Researcher: The target is a DUF4259 domain-containing protein from Acidobacteriota.

Its sequence: MAGWGTGSFENEDAQAWLPQLSSLSIENLRPLLSRAADNEEYLEAPEAGVAVAAAEAIAALKGEPAALTPKQISDWALETKSEPVSITALTHLAHRAVQRVRTNSELKDLWLEADGLNEWSANLRDLEKRLAD

The starting 83-residue minibinder: QSFLDFLAEELEEMEAEDDEDEKEEIEELLELVEEFQNFLKEEENESSYENFGGGESAAAYRSAKAYILYQYRRILRRRRRRA

Structure prediction before any mutation:
């Protein structure tokens, strides 16, 4: 459980997903974020963890990376800057996805039960702030 | 305490799975639960003035509990898919 904690990348699902990022376009992130934001089914921790990591990638692309940003995110953001697509809609979608994870997800339920909700939520509110216009 | 006892009992019952990887995963998680149970018992015996009111130690407890819950639910999801 080394590296497990309240941060966006301090979980197995985010860490397993990060190596895949180098092969993904901006548009590949859209369905992932859309499901986290808008699917009415219970949002389970693996999907929530990946959605948060994807939202961090969008924040980095926007110029607002996390203080400790994985290399995969930094490399992806640098490579992706040249793509001829507006990220405004995707940024708003990422913001809604993070809000959904923070307020209604299995990750929220786990941290609440572990008495770590406040610290965990603060990380996500910081991400939401970085995604806000 | 009673929550950790519940988890230990559930994990012991799950041990009968045929998947070698899952059985090892269950055993590792059970060991972690028991370590946490023993740690909490030691804290109760040492002093009524015990405070986990901050610092790295309290955060480590919360992270360990969240990790245990995460792994337990991961195992449950796998079993649900088999049903």
């Amino acid at each position: 459980m080394a590296g497990w904690g309240t941060g966006s990348f301090e979980n197995e699902d985010a860490q397993a997903w990060l190596p895949q990022l180098s092969s993904l376009s901006i548009e590949n992130l859209r369905p992932l974020l859309s499901r986290a934001a808008d699917n009415e089914e219970y949002l389970e921790a693996p999907e929530a963890g990946v959605a948060v990591a994807a939202a961090e990638a969008i924040a980095a692309l926007k110029g607002e990376p996390a203080a400790l940003t994985p290399k995969q995110i930094s490399d992806w953001a640098l490579e992706t800057k040249s793509e001829p697509v507006s990220i405004t809609a995707l940024t708003h979608l990422a913001h809604r996805a993070v809000q959904r994870v923070r307020t209604n997800s299995e990750l929220k339920d786990l941290w609440l039960e572990a008495d770590g909700l406040n610290e965990w939520s603060a990380n996500l509110r910081d991400l939401e702030k970085r995604l806000a216009d | 305490q009673s929550f950790l006892d519940f988890l230990a009992e559930e994990l012991e019952e799950m041990e009968a799975e045929d998947d070698e990887d899952e059985k090892e995963e269950i055993e590792e998680l059970l060991e972690l639960v028991e370590e946490f149970q023993n740690f909490l018992k030691e804290e109760e015996n040492e002093s009524s003035y015990e405070n986990f009111g901050g610092g790295e130690s309290a955060a480590a407890y919360r992270s360990a509990k969240a990790y245990i819950l995460y792994q337990y639910r991961r195992i449950l999801r796998r079993r649900r898919r088999r049903a």

What is the site like?

Modeller: The target's hydrophobic Met1, Trp4, Leu110 and Trp111 lie among acidic residues, including Glu12, Asp13, Glu106 and Glu113. The binder meets them with its third helix. All structures and binding changes here are computed predictions, not measurements.

Researcher: Each round builds on the best design so far. What does S63L/K65R do?

Modeller: Predicted affinity holds steady. In helix 3, Leu63 keeps serine's backbone hydrogen bond to target Trp4 and reaches Gly5 and Trp111. Arg65 adds a salt bridge to target Glu113, but binder Arg62 loses one to Glu119, perhaps offsetting the gains.

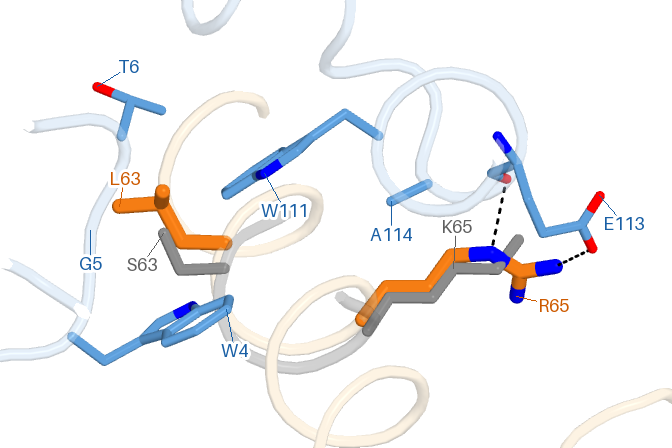
S63L/K65R near target Trp4, Trp111 and Glu113, with old side chains gray, new ones orange and target residues blue. Dashes in these pictures mark polar contacts in a single prediction; the text counts only contacts that most of the models share.

Researcher: And L69A/Y70A/R73E/R74N?

Modeller: Predicted affinity decreases sharply, and the binder cannot be placed reliably. Tyr70 had rested against target Trp4, Ala45 and Leu110 and hydrogen-bonded to Asp13. Leu69 had touched target Glu113, while the arginines paired with Glu106 and Glu12. Removing both packing and complementary charge probably explains it.

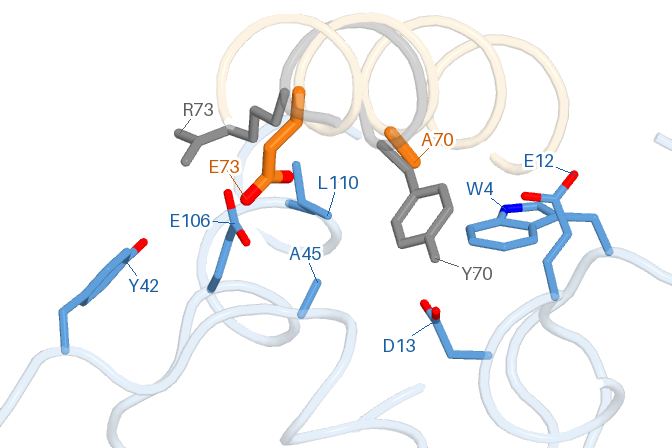
R73E and Y70A, laid onto the earlier pose, near target Trp4, Asp13 and Glu106.

Researcher: What about G55A/Y67I?

Modeller: Predicted binding is essentially unchanged. Loop position 55 has no lasting target contact either way, and Ile67 covers target Met1 and Trp4 as tyrosine did, so the ring seems dispensable.

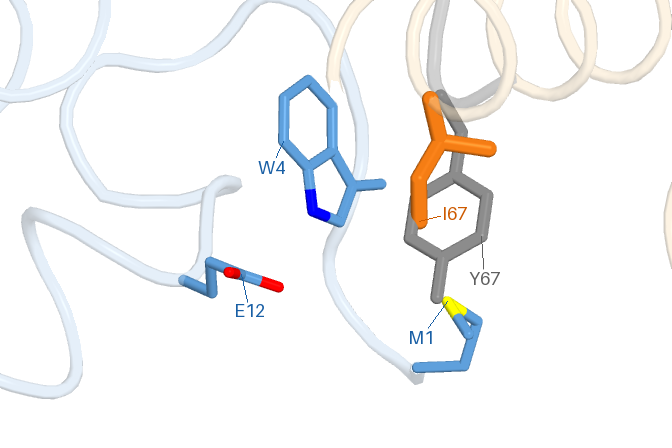
Y67I beside target Met1, Trp4 and Glu12.

Researcher: How does Y67Q/L69F/Y70T/R80Y fare?

Modeller: It is predicted to diminish binding greatly, leaving no dependable placement. Threonine is probably too short to span target Trp4, Asp13 and Leu110 as Tyr70 did, though any of these helix 3 swaps could contribute.

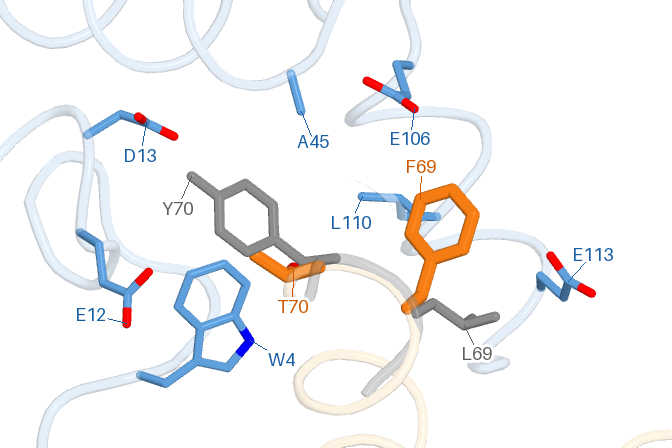
L69F and Y70T, laid onto the earlier pose, near target Trp4, Leu110 and Glu113.

Researcher: And F52V/Y67R?

Modeller: Predicted affinity stays level, so the starting design still stands. Loop position 52 remains outside the interface. Arg67 keeps target Trp4 but lets go of Met1, while binder Arg74 gains a salt bridge to target Asp13.

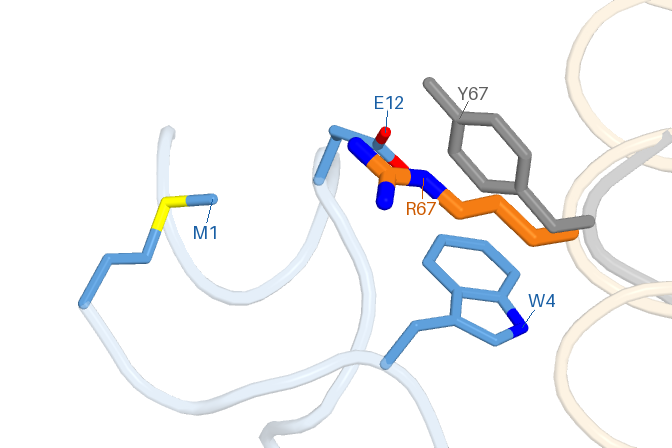
Y67R beside target Met1, Trp4 and Glu12.

Researcher: What happens with E25L/S63Q?

Modeller: Predicted affinity increases, and both swaps carry forward. Gln63 retains the backbone bond to target Trp4, and its longer side chain reaches Trp111. Leu25 in helix 2 makes no steady contact, but binder Glu28 now bonds to target Met1's backbone, and binder Ala66 meets Trp4. Leu63 also reached Trp111, so that contact alone may not explain the gain.

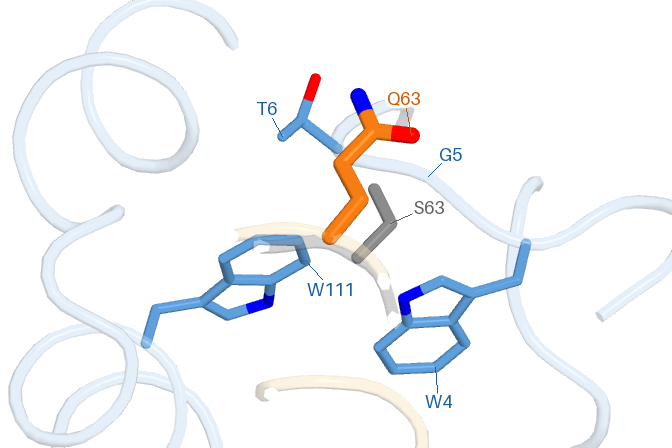
S63Q near target Trp4, Gly5, Thr6 and Trp111.

Researcher: And A16K/Y67K?

Modeller: This pair is predicted to diminish binding. Position 16 in helix 1 stays off the target. Lys67 holds target Trp4 but loses Met1, as do binder Glu28 and Ala64. Since Arg67 was tolerated without Met1, the wider loss may be what matters.

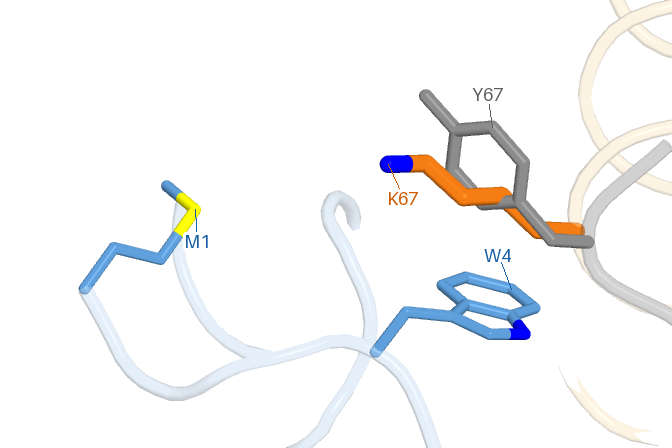
Y67K beside target Met1 and Trp4.

Researcher: What about M14L/A16K/E20P/E43V?

Modeller: These are predicted to boost binding, and all join the best design so far. They sit in helix 1, the following loop and helix 2, without steady target contacts. Binder Lys65 trades a bond to target Glu113's backbone for a salt bridge with Asp115, but the contacts do not clearly explain the gain.

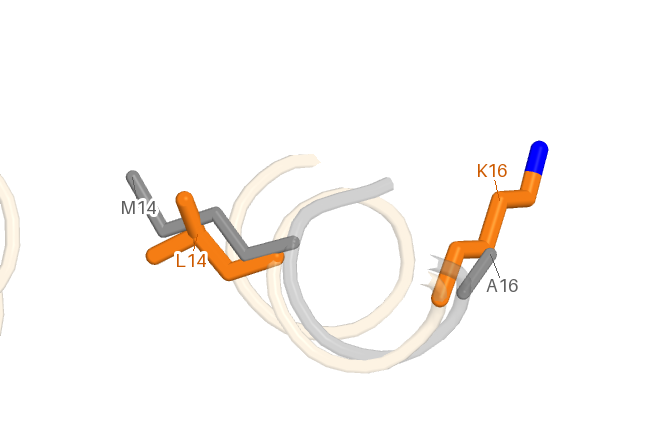
M14L and A16K, with no target residue close enough to draw.

Researcher: And L32F/R62K?

Modeller: Predicted affinity decreases. Phe32 in helix 2 still touches target Met1, and Lys62 keeps arginine's partners, target Asp115 and Glu119. Binder Glu28 loses its bond to Met1, possibly because of the bulkier ring nearby, but neither swap is isolated.

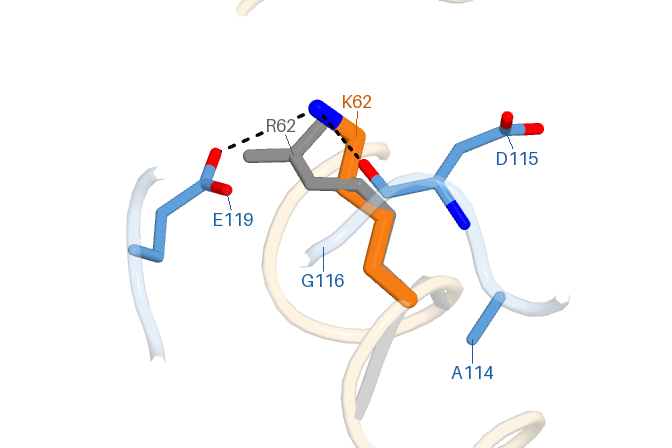
R62K near target Asp115, Gly116 and Glu119.

Researcher: What does A66S/R80N do?

Modeller: Predicted affinity decreases steeply, and the binder shifts. Ala66 had nestled against target Trp4 and Trp111; serine instead bonds to the backbone of target Ala114. A hydroxyl may suit that aromatic patch poorly. Asn80 also gives up arginine's salt bridge to target Glu44.

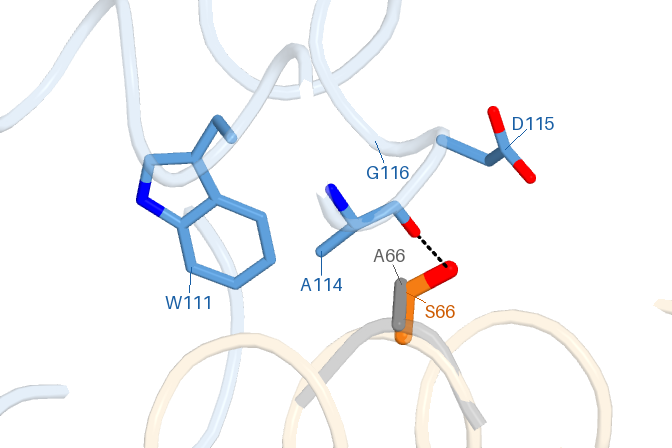
A66S near target Trp111 and Ala114, with the old binder laid onto the new pose.

Researcher: And R62N/R80M?

Modeller: Predicted binding hardly moves. Asn62 stays against target Asp115, while the salt bridges to target Glu119 and Glu44 disappear. Arg80 thus seems expendable, which points toward A66S in the previous round.

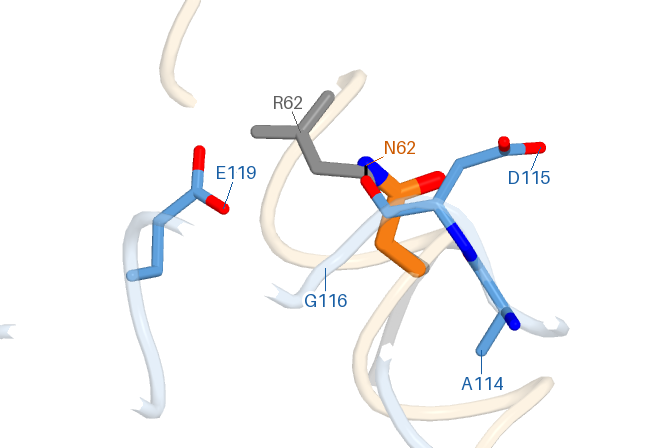
R62N near target Asp115 and Glu119.

Researcher: How about K65W/Y67M/Y70I/R77N?

Modeller: Predicted affinity decreases drastically, with no trustworthy placement. Lys65 and Arg77 had paired with target Asp115 and Glu106, and isoleucine cannot supply Tyr70's hydrogen bonds to target Glu12 and Asp13. Replacing Tyr70 again accompanies a collapse, though again alongside other swaps.

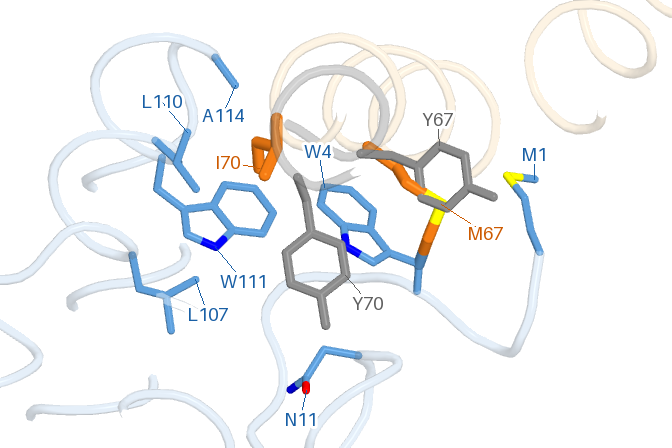
Y70I and Y67M near target Met1, Trp4, Leu110 and Trp111.

Researcher: And F6A/E42A/Q63N/R73F?

Modeller: That is predicted to diminish binding severely. Binder positions 6 and 42 have no steady target contact. The shorter Asn63 loses target Trp111, and Phe73 still leans on target Glu106 and Leu110 but cannot form a salt bridge. Binder Ala66 also leaves Trp4. These losses may add up.

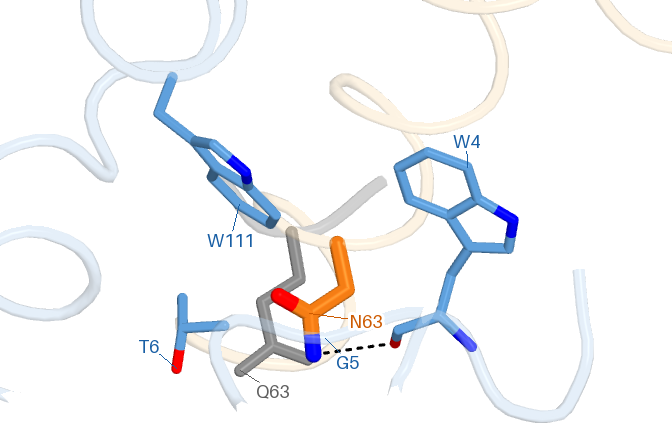
Q63N near target Trp4, Gly5 and Trp111.

Researcher: What about R73K/R74H?

Modeller: Predicted affinity is about the same, so neither is kept. Lys73 touches target Glu106 without the salt bridge, and His74 exchanges a bridge to target Glu12 for a hydrogen bond to Asp13 and contact with Pro46. Neither bridge appears essential.

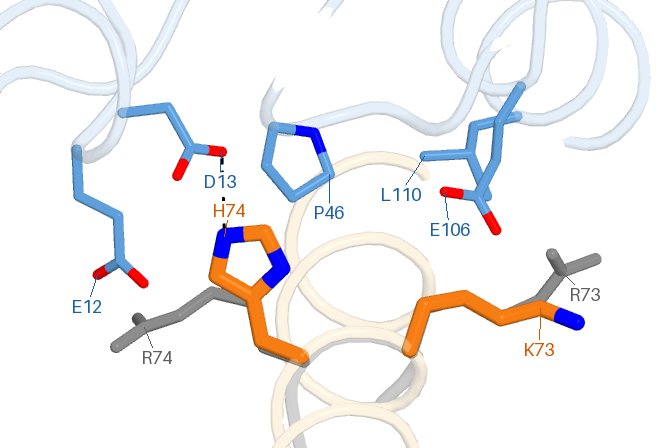
R73K/R74H near target Glu12, Asp13, Pro46 and Glu106.

Researcher: And F3M/R62E/Q63R/R77H?

Modeller: Predicted affinity decreases, and the binder repositions. Met3 loses phenylalanine's contact with target Glu113. Glu62 leaves target Asp115 and Glu119, plausibly through charge repulsion. Arg63 trades target Trp111 for Met1, while His77 hydrogen-bonds to target Glu106 and Glu113 in place of a salt bridge to Glu106.

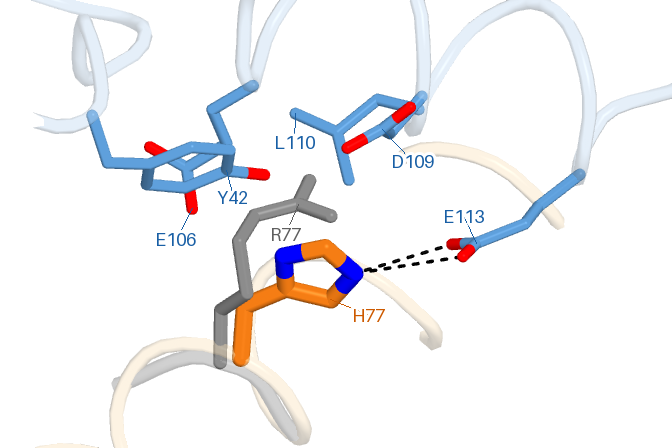
R77H near target Glu106, Leu110 and Glu113, with the old binder laid onto the new pose.

Researcher: How does F3L/F6R fare?

Modeller: It is predicted to boost binding, and both helix 1 swaps are kept. Leu3 preserves the contact with target Glu113, and Arg6 forms a salt bridge to it where phenylalanine had no steady partner. That charge pairing is a plausible cause, though Leu3 may contribute.

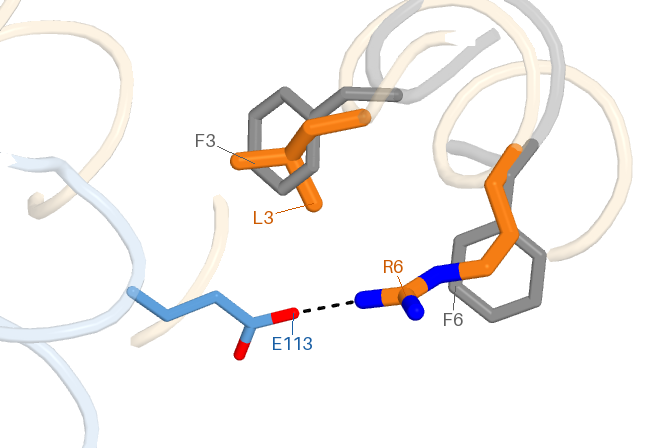
F3L/F6R beside target Glu113.

Researcher: Which design is best overall?

Modeller: The one carrying F3L/F6R/M14L/A16K/E20P/E25L/E43V/S63Q. Its predicted affinity is far above the start's, and its interface is modelled confidently.

Its sequence: QSLLDRLAEELEELEKEDDPDEKELIEELLELVEEFQNFLKEVENESSYENFGGGESAAAYRQAKAYILYQYRRILRRRRRRA

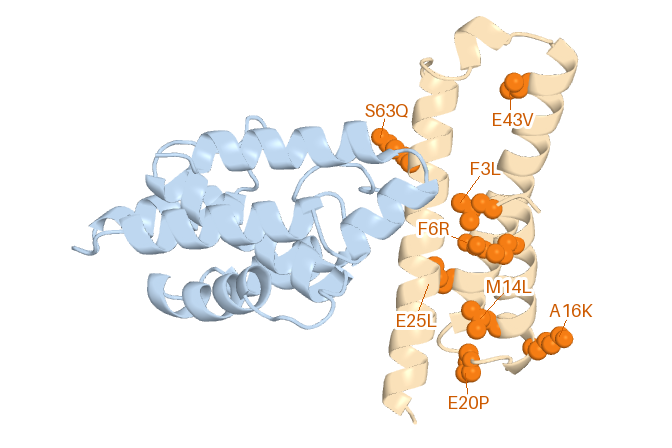
The final complex, with the target pale blue, the binder pale orange and side chains changed from the start as orange spheres.

Researcher: So what does this target want from a binder?

Modeller: The predictions favor a helix that covers the hydrophobic patch, with small, nonpolar Ala66 against target Trp4 and Trp111, and Tyr70 combining ring packing with hydrogen bonds to target Glu12 and Asp13. Gln63 suits the space by the tryptophans, and binder position 67 accepts tyrosine, isoleucine or arginine beside Trp4.

Around that core, they favor positive side chains facing the target's acids: Arg6 at Glu113, Lys65 at Asp115 and Arg77 at Glu106. The salt bridges from binder positions 62, 73, 74 and 80 look more negotiable. The evidence comes from combined swaps, but it argues against replacing Tyr70, making position 66 polar, putting acids at 62 or 73, and broadly loosening the contacts around target Met1.